Designing an antibody Fv against a Cohnella Rieske domain-containing protein

The site on this Rieske domain-containing protein from Cohnella poses a problem of mixed chemistry. Lysine, arginine and glutamate lie close to nonpolar side chains and exposed backbone, so a binder must accommodate both kinds of charge while covering greasy surface. None of the binders here has been made or assayed, and all structures and outcomes are computed.

Target sequence: MSEQWNRHEVCAEGELLPGMRKVITIRKQEVVVLNVDGQLYAIQNRCPHMGVPLEYGAVCGTMVPSEPGSHVYGCHNMIIKCPLHGWEYSLESGQNIFALEKVKIRTYKVNVDDNTVYVLTPIR

Starting Fv: VH: EVQLVESGAEVKKPGSSVKVSCMASGGSSDVPRFSWVRQAPGQGLEWMGGIIMVLDPTNYAQKFQGRVTITADASTSTVYMELSSLRSEDTAVYYCARDGLIIDDDTDVRYMAVWGQGTTVTVSS VL: QSALTQPASLSGSPGQSITISCSGSSSFIISNPAVSWYQQHPGKAPKLIIYDDDKRPSGVSDRLSGSKSGTTASLTISGLQAEDEADYYCSSYYSSLNAVFGGGTKLTVL

Predicted starting complex, target first:
Amino acid sequence: MSEQWNRHEVCAEGELLPGMRKVITIRKQEVVVLNVDGQLYAIQNRCPHMGVPLEYGAVCGTMVPSEPGSHVYGCHNMIIKCPLHGWEYSLESGQNIFALEKVKIRTYKVNVDDNTVYVLTPIR
Amino acid sequence: EVQLVESGAEVKKPGSSVKVSCMASGGSSDVPRFSWVRQAPGQGLEWMGGIIMVLDPTNYAQKFQGRVTITADASTSTVYMELSSLRSEDTAVYYCARDGLIIDDDTDVRYMAVWGQGTTVTVSS
Amino acid sequence: QSALTQPASLSGSPGQSITISCSGSSSFIISNPAVSWYQQHPGKAPKLIIYDDDKRPSGVSDRLSGSKSGTTASLTISGLQAEDEADYYCSSYYSSLNAVFGGGTKLTVL
Repeated sequence: MSEQWNRHEVCAEGELLPGMRKVITIRKQEVVVLNVDGQLYAIQNRCPHMGVPLEYGAVCGTMVPSEPGSHVYGCHNMIIKCPLHGWEYSLESGQNIFALEKVKIRTYKVNVDDNTVYVLTPIR
Repeated sequence: EVQLVESGAEVKKPGSSVKVSCMASGGSSDVPRFSWVRQAPGQGLEWMGGIIMVLDPTNYAQKFQGRVTITADASTSTVYMELSSLRSEDTAVYYCARDGLIIDDDTDVRYMAVWGQGTTVTVSS
Repeated sequence: QSALTQPASLSGSPGQSITISCSGSSSFIISNPAVSWYQQHPGKAPKLIIYDDDKRPSGVSDRLSGSKSGTTASLTISGLQAEDEADYYCSSYYSSLNAVFGGGTKLTVL
């Protein structure tokens, strides 16, 4: 049915306050769950570049497309940066911001039910 | 292949600090991860904390939070563990380990592939 | 008290097979992480014998095998020999810098 999801418990809602992160393992895959200003995101914890953990990456904005010779900051708190070489990914889509390669990180749905945070994976 | 050599045995008084070193030689050019693990006499293995050498992020087991500091010097391939406010129950062998990693599309598997010989720290009054 | 539970001791006779179990508390086993096993002889550093549930590093005897079913990992040693007398630990990482060990199992070969 359309609601066939496996739920993976992360923590109690009060244990993941704004600015906090939690890492869990789902079938040998590390997933980092982030609370960014009250919004919950879940992404793979591995940067495709050299496999470094994204849990140590900064959450920030980035320079967005603008007129030539101009630099406009945008997407505040929607971007995570790889801690090693600064590659930037959308927290929402996992897409590499500059689309340099087919580089994308896996993202996951997050649900809060009965004061408990869950990461959802498709049943397959 | 990778070898880990730890600093020599230490005898310490309660309330002091100890700093154990672990020098790595050989191995690949990946981003090395290290763990510190201790073992009190007659007891099991106890993970203390870890570090990612080039990035220098650390994490410590809650039991040691506030007393342990793990640092690294990538230029000498050396990691350090410092334990402060020593007590008699901190008498133990302290091991460093270099983590192995399997990464592919579906897995992030880690394990302690290579171990140092251990450093005996004795805390006595 | 450890988040991974092993029997404290086991014994077996030469030539027998023995299995050491490793089961996690609900909080650790729910995620079903990969398990590694370490062998430690008296006075020696631990040595990796199994990683990723069932893989053996080069140089580890094929008498040692790992498996995992549900939330319990197992280390099986077939054809017990005197050199198998050691302490055995299971371990898992549940993040890039966060690991836990089982309490250890002392294996005696009688």

Numbering is sequential along each chain. Binder residues are marked heavy or light, and unmarked residues belong to the target. Each variant is built on and compared with the working design, the best so far, which is initially the starting Fv.

1. Problem: Is the light Asn32Gly variant predicted to bind worse than the working design? Solution: No, it is predicted to be far better. In CDR-L1, the asparagine only grazes Arg27 and Lys28, whereas glycine makes a backbone-to-backbone hydrogen bond with Lys28. Losing the side chain may let the loop settle closer. Heavy Asp106 also gains a salt bridge to Arg46, although heavy Asp108 now lies near the like-charged Glu30. The substitution is kept.

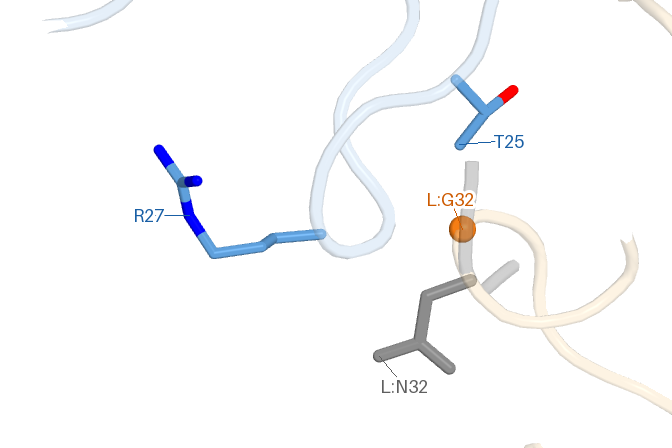
Light Asn32Gly near Thr25 and Arg27, with the old side chain gray, the new one orange and target residues blue. Dashes in these pictures mark polar contacts in a single prediction; some don't hold up in repeat predictions, and the text doesn't count them.

2. Problem: How should the variant with light Asp52Ala and Ser95Leu rank in predicted binding? Solution: Far below the working design. Light Asp52 in CDR-L2 forms a salt bridge with Lys28, and light Ser95 in CDR-L3 rests against Val23. The variant cannot be placed reliably. Lost charge pairing or added bulk could be responsible.

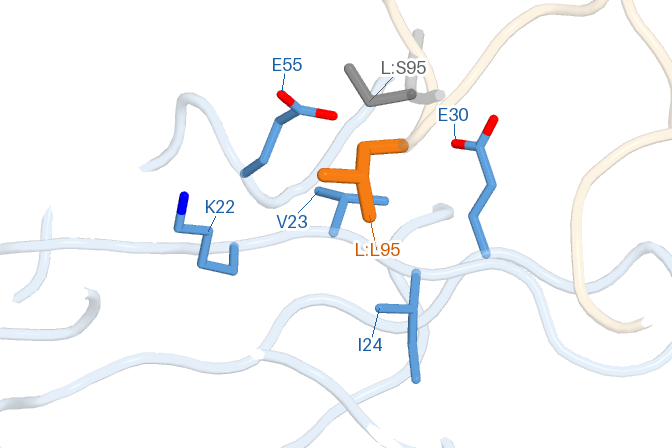
Light Ser95Leu, overlaid on the earlier pose, near Val23, Glu30 and Glu55.

3. Problem: For heavy Ile103Gln with Asp108Thr, in which direction does predicted binding move? Solution: Sharply upward. In CDR-H3, glutamine retains isoleucine's contact with Arg46 and also reaches Gly51, hydrogen-bonding to its backbone. Threonine keeps the backbone bond with Lys28 and the packing on Glu30, but gives up aspartate's salt bridge to Arg46 and bond to the Glu30 backbone. Heavy Asp106 and Thr107 also lose bonds to Arg46. The new hydrogen bond and relief of repulsion from Glu30 may outweigh these losses. Both substitutions are kept, their shares unresolved.

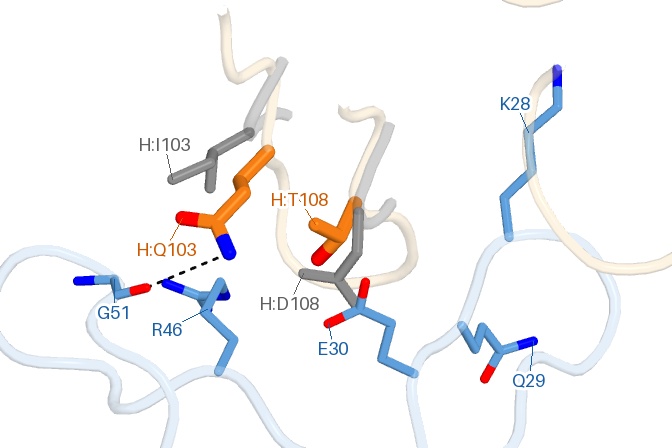
Heavy Asp108Thr and Ile103Gln with Lys28, Glu30, Arg46 and Gly51.

4. Problem: Is the variant with heavy Thr108Glu and light Gly32Asn expected to bind worse? Solution: Yes, far worse. Both original residues bond to the Lys28 backbone, and the variant has no dependable pose. Returning an acid to the vicinity of Glu30 may hurt, but the simultaneous reversal of the glycine substitution prevents assigning blame.

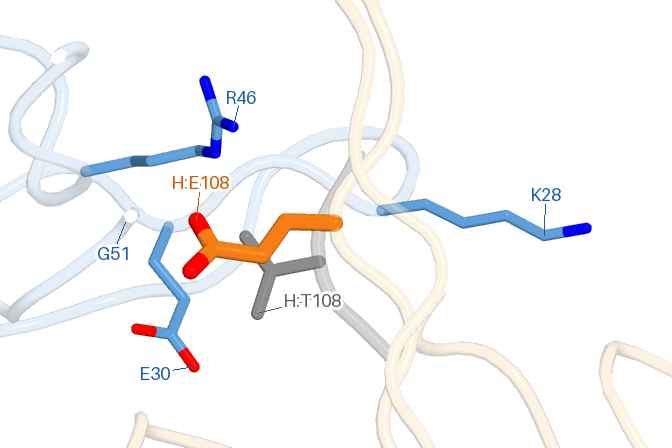
Heavy Thr108Glu with Lys28, Glu30, Arg46 and Gly51.

5. Problem: Where should heavy Pro57Leu with light Asp52Tyr rank in predicted binding? Solution: Far below the working design. The CDR-H2 proline lies against Tyr56 and the aspartate pairs with Lys28, but the variant's position is uncertain. Tyrosine cannot supply the negative charge, a plausible cause that leaves leucine's effect unknown.

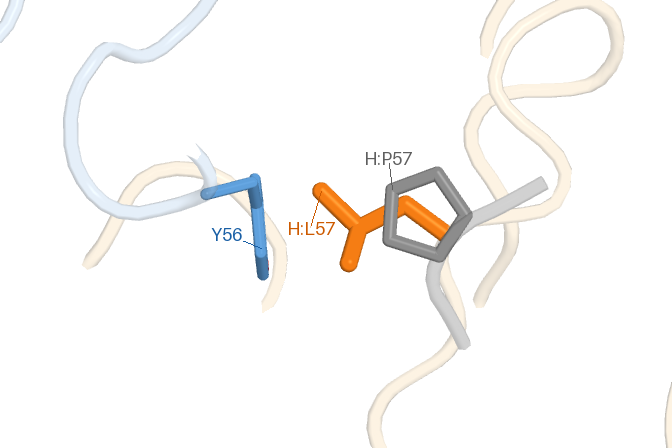
Heavy Pro57Leu, overlaid on the earlier pose, beside Tyr56.

6. Problem: Which way does predicted binding shift with heavy Ile52Val and Gln103Arg? Solution: Steeply downward. The CDR-H2 isoleucine covers Pro53 and Tyr56, while the shorter valine merely brushes Tyr56. Arginine trades glutamine's bond to the Gly51 backbone for one to the Met50 backbone, and brings positive charge close to Arg46. Poorer packing and repulsion could both contribute.

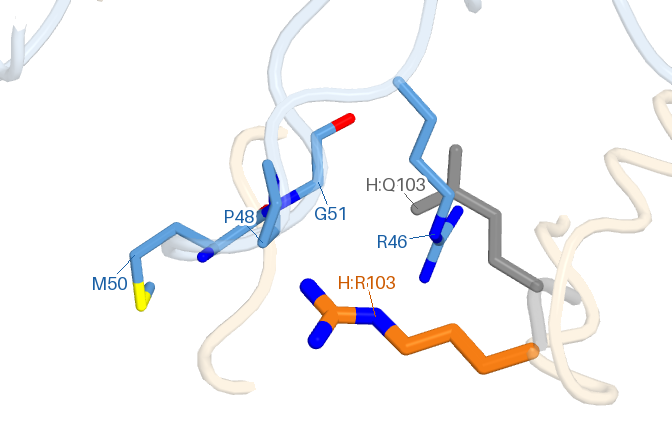
Heavy Gln103Arg with Arg46, Met50 and Gly51.

7. Problem: Is the variant with heavy Asp56Gly and light Gly32Asp predicted to bind worse? Solution: Yes, by a wide margin. Heavy position 56 has no lasting target contact with either residue. Light Asp32 loses glycine's backbone bond to Lys28 and only skims Thr25, Arg27 and Lys28. That loss is the visible suspect, though the new glycine could also loosen CDR-H2.

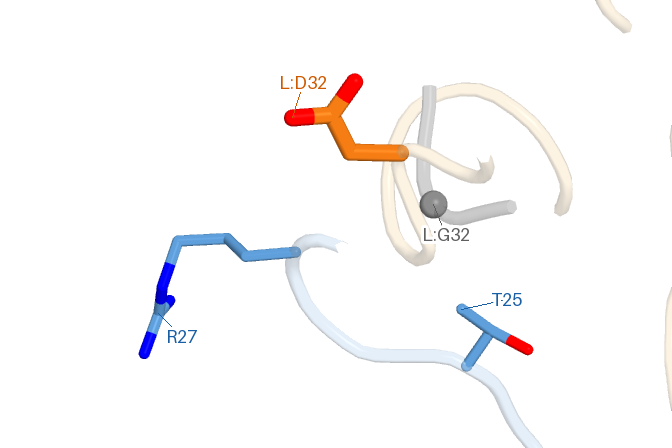
Light Gly32Asp near Thr25 and Arg27.

8. Problem: How should light Pro33Asn rank in predicted binding? Solution: Far below the working design. Like proline, asparagine sits against Thr25, and it even adds a hydrogen bond there. Elsewhere, light Ser96 loses its backbone bond to Glu55. The local contacts do not explain so large a drop; proline's rigid ring may hold CDR-L1 in a useful shape.

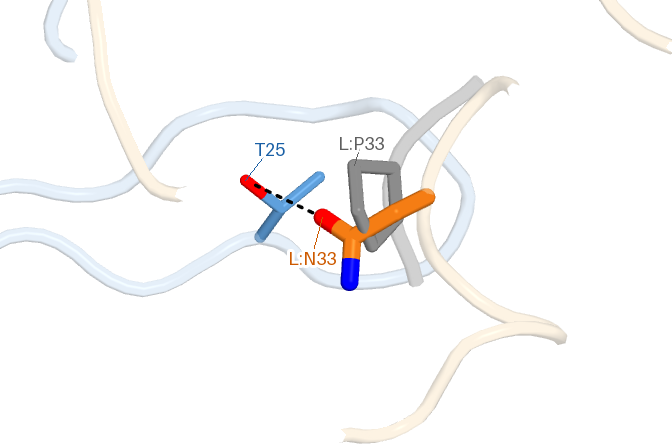
Light Pro33Asn beside Thr25.

9. Problem: For light Ser95Tyr with Ser96Ile, what is the direction of any predicted change in binding? Solution: Strongly downward. Light Ser95 touches Val23, while light Ser96 lies against Pro53 and hydrogen-bonds to Glu55 and Tyr56. No trustworthy arrangement emerges for the variant. Both replacements are bulkier and isoleucine has no hydroxyl, so crowding or lost hydrogen bonds may be responsible.

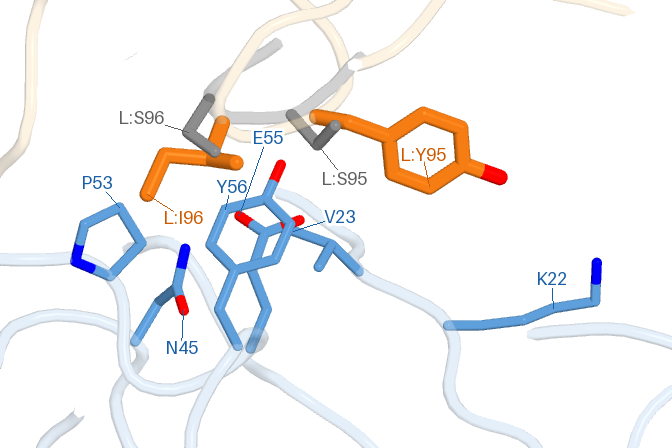
Light Ser96Ile and Ser95Tyr, overlaid on the earlier pose, with Val23, Pro53, Glu55 and Tyr56.

10. Problem: Is light Asp52His expected to bind worse than the working design? Solution: Yes, far worse. Largely neutral histidine replaces the aspartate that pairs with Lys28, and the Fv finds no convincing placement. This lone substitution isolates the position and, with the alanine and tyrosine variants, suggests that its negative charge matters.

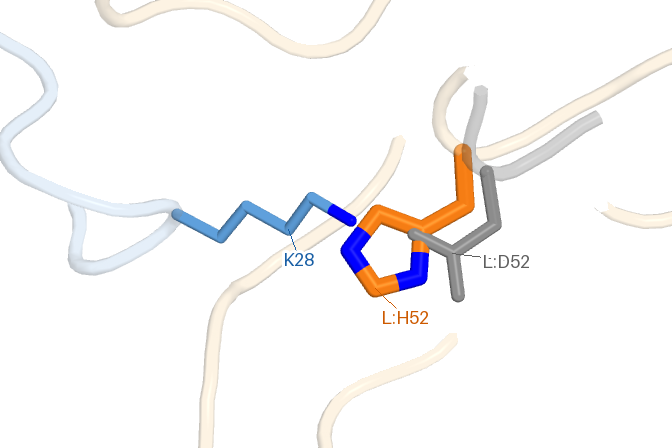
Light Asp52His, overlaid on the earlier pose, beside Lys28.

11. Problem: Where should heavy Thr108Ser with light Gly32Asp rank in predicted binding? Solution: Far below the working design. Both original residues bond to the Lys28 backbone, and the variant's binding mode is unresolved. Serine lacks a methyl group that may help threonine pack against Glu30, but light Asp32 also appears in variant 7 and might account for the drop itself.

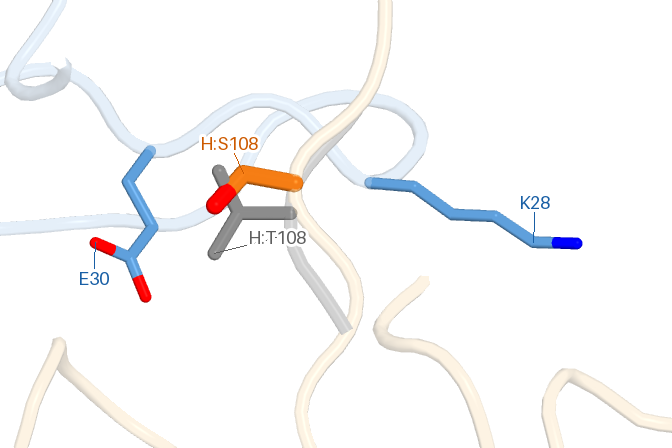
Heavy Thr108Ser with Lys28 and Glu30.

12. Problem: Which way does predicted binding move with light Pro33His and Asp53Glu? Solution: Far downward. Histidine keeps the Thr25 contact and adds a hydrogen bond, and glutamate preserves the salt bridge to Lys28. However, light Ser96 loses its backbone bond to Glu55, and light Leu97 leaves Tyr56. The resemblance to variant 8 points to proline's removal, without clearing glutamate.

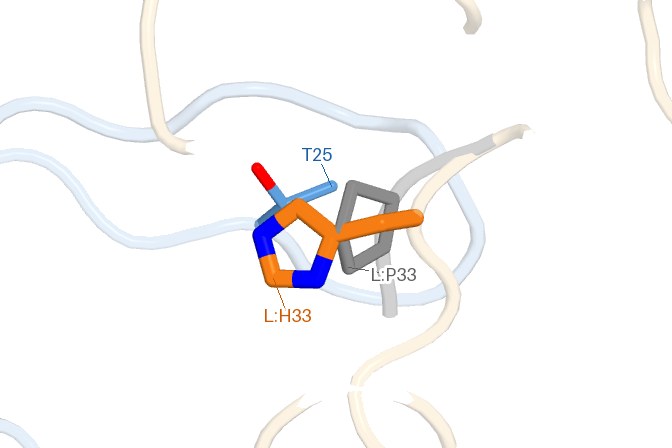
Light Pro33His beside Thr25.

13. Problem: Is the variant with heavy Val31Trp and Pro57Val predicted to bind worse? Solution: No, it is predicted to be better. In CDR-H1, valine touches only Val52, whereas tryptophan spreads across Gly51, Val52 and Pro53 and hydrogen-bonds to the Met50 backbone. Heavy Val57 maintains proline's contact with Tyr56, while heavy Leu55 loses contact with Val52. The broad indole ring is a plausible source of the gain, though it is not tested alone. Both substitutions are kept.

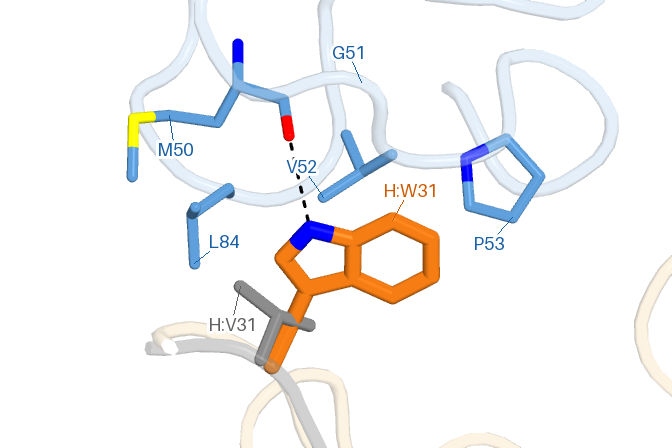
Heavy Val31Trp with Met50, Gly51, Val52 and Pro53.

14. Problem: How should heavy Trp31Val with light Gly32Asn rank in predicted binding? Solution: Below the working design. Valine falls back to touching Val52 alone. Asparagine this time retains the Lys28 backbone bond, touches Thr25 and Ile26, and bonds to the Thr25 and Arg27 backbones; heavy Asp105 also gains a salt bridge to Arg46. Lost tryptophan coverage may outweigh these additions, but asparagine could carry a cost of its own.

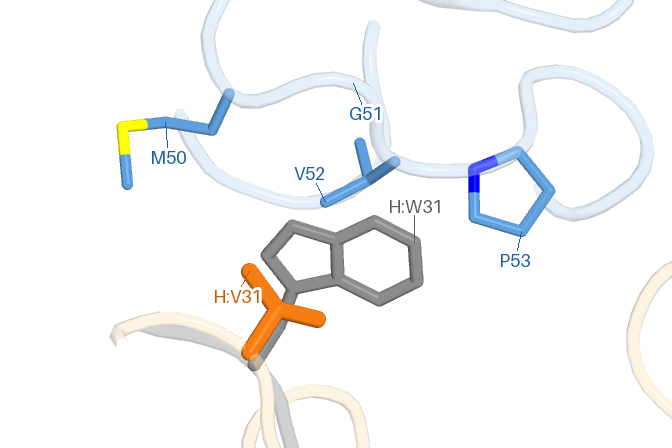
Heavy Trp31Val with Met50, Gly51, Val52 and Pro53.

15. Problem: For heavy Thr107Ser, what is the direction of any predicted change in binding? Solution: There is no clear change. Threonine in CDR-H3 rests against Lys28, whereas serine scarcely reaches it, and heavy Asp105 gains a salt bridge to Arg46. Either the methyl contact matters little or the new pairing offsets its loss. Threonine stays.

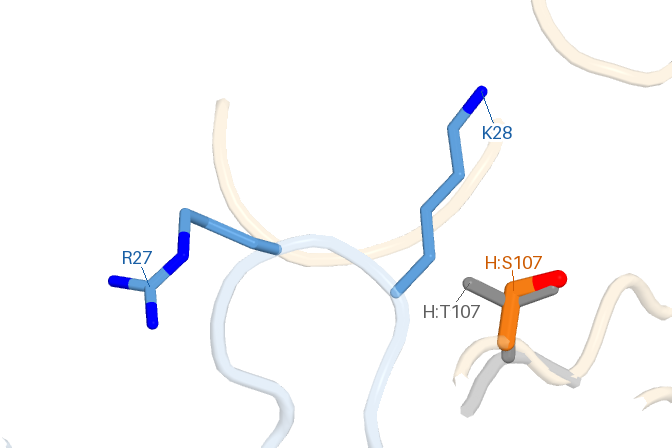
Heavy Thr107Ser near Arg27 and Lys28.

16. Problem: Is the variant with light Gly32Val and Ala34Asp expected to bind worse? Solution: Yes, far worse. Glycine's backbone bond and alanine's faint contact with Lys28 both disappear, and neither replacement holds on to the target. Branched valine may distort CDR-L1, though the aspartate could contribute too.

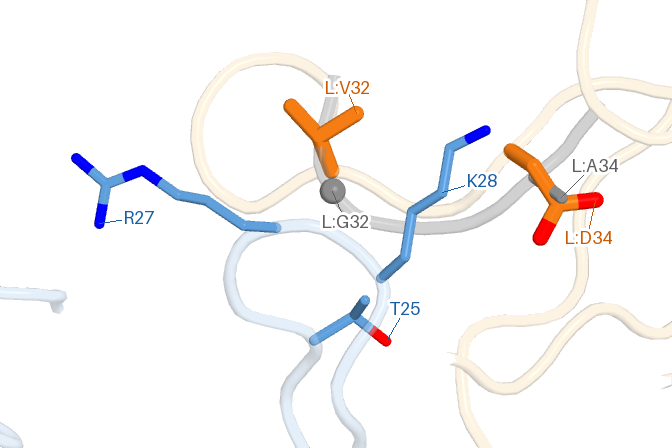
Light Gly32Val and Ala34Asp with Thr25, Arg27 and Lys28.

The best design overall is variant 13, carrying heavy Val31Trp, Pro57Val, Ile103Gln and Asp108Thr together with light Asn32Gly. It is predicted to bind far better than the starting Fv, and its interface is modelled with confidence.

Final Fv: VH: EVQLVESGAEVKKPGSSVKVSCMASGGSSDWPRFSWVRQAPGQGLEWMGGIIMVLDVTNYAQKFQGRVTITADASTSTVYMELSSLRSEDTAVYYCARDGLIQDDDTTVRYMAVWGQGTTVTVSS VL: QSALTQPASLSGSPGQSITISCSGSSSFIISGPAVSWYQQHPGKAPKLIIYDDDKRPSGVSDRLSGSKSGTTASLTISGLQAEDEADYYCSSYYSSLNAVFGGGTKLTVL

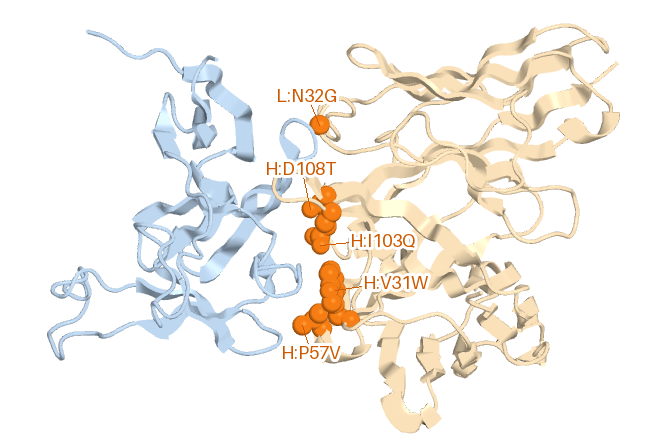
The whole final complex, with the target pale blue, the binder pale orange and side chains differing from the start as orange spheres.

The predictions favor a binder that surrounds Lys28, offering aspartates at light 52 and 53 for its charge and backbone partners at light 32 and heavy 108. Glycine at light 32 and proline at light 33 are the preferred CDR-L1 residues. Near Glu30 and Arg46, the favored combination is neutral, polar threonine at heavy 108 and glutamine at heavy 103, with heavy Arg110 pairing with Glu30.

The stretch from Met50 to Tyr56 appears to suit broad nonpolar coverage from heavy Trp31, Ile52 and Val57, while heavy Val54 and Leu55 cover Leu84. Small serines at light 95 and 96 fit against Val23 and Glu55, and heavy 107 tolerates serine or threonine.

The predictions argue most directly against removing the charge at light 52 or replacing light Pro33, even for an extra hydrogen bond. Paired substitutions suggest, less firmly, avoiding aspartate or valine at light 32, bulk at light 95 and 96, an acid beside Glu30 and a base beside Arg46.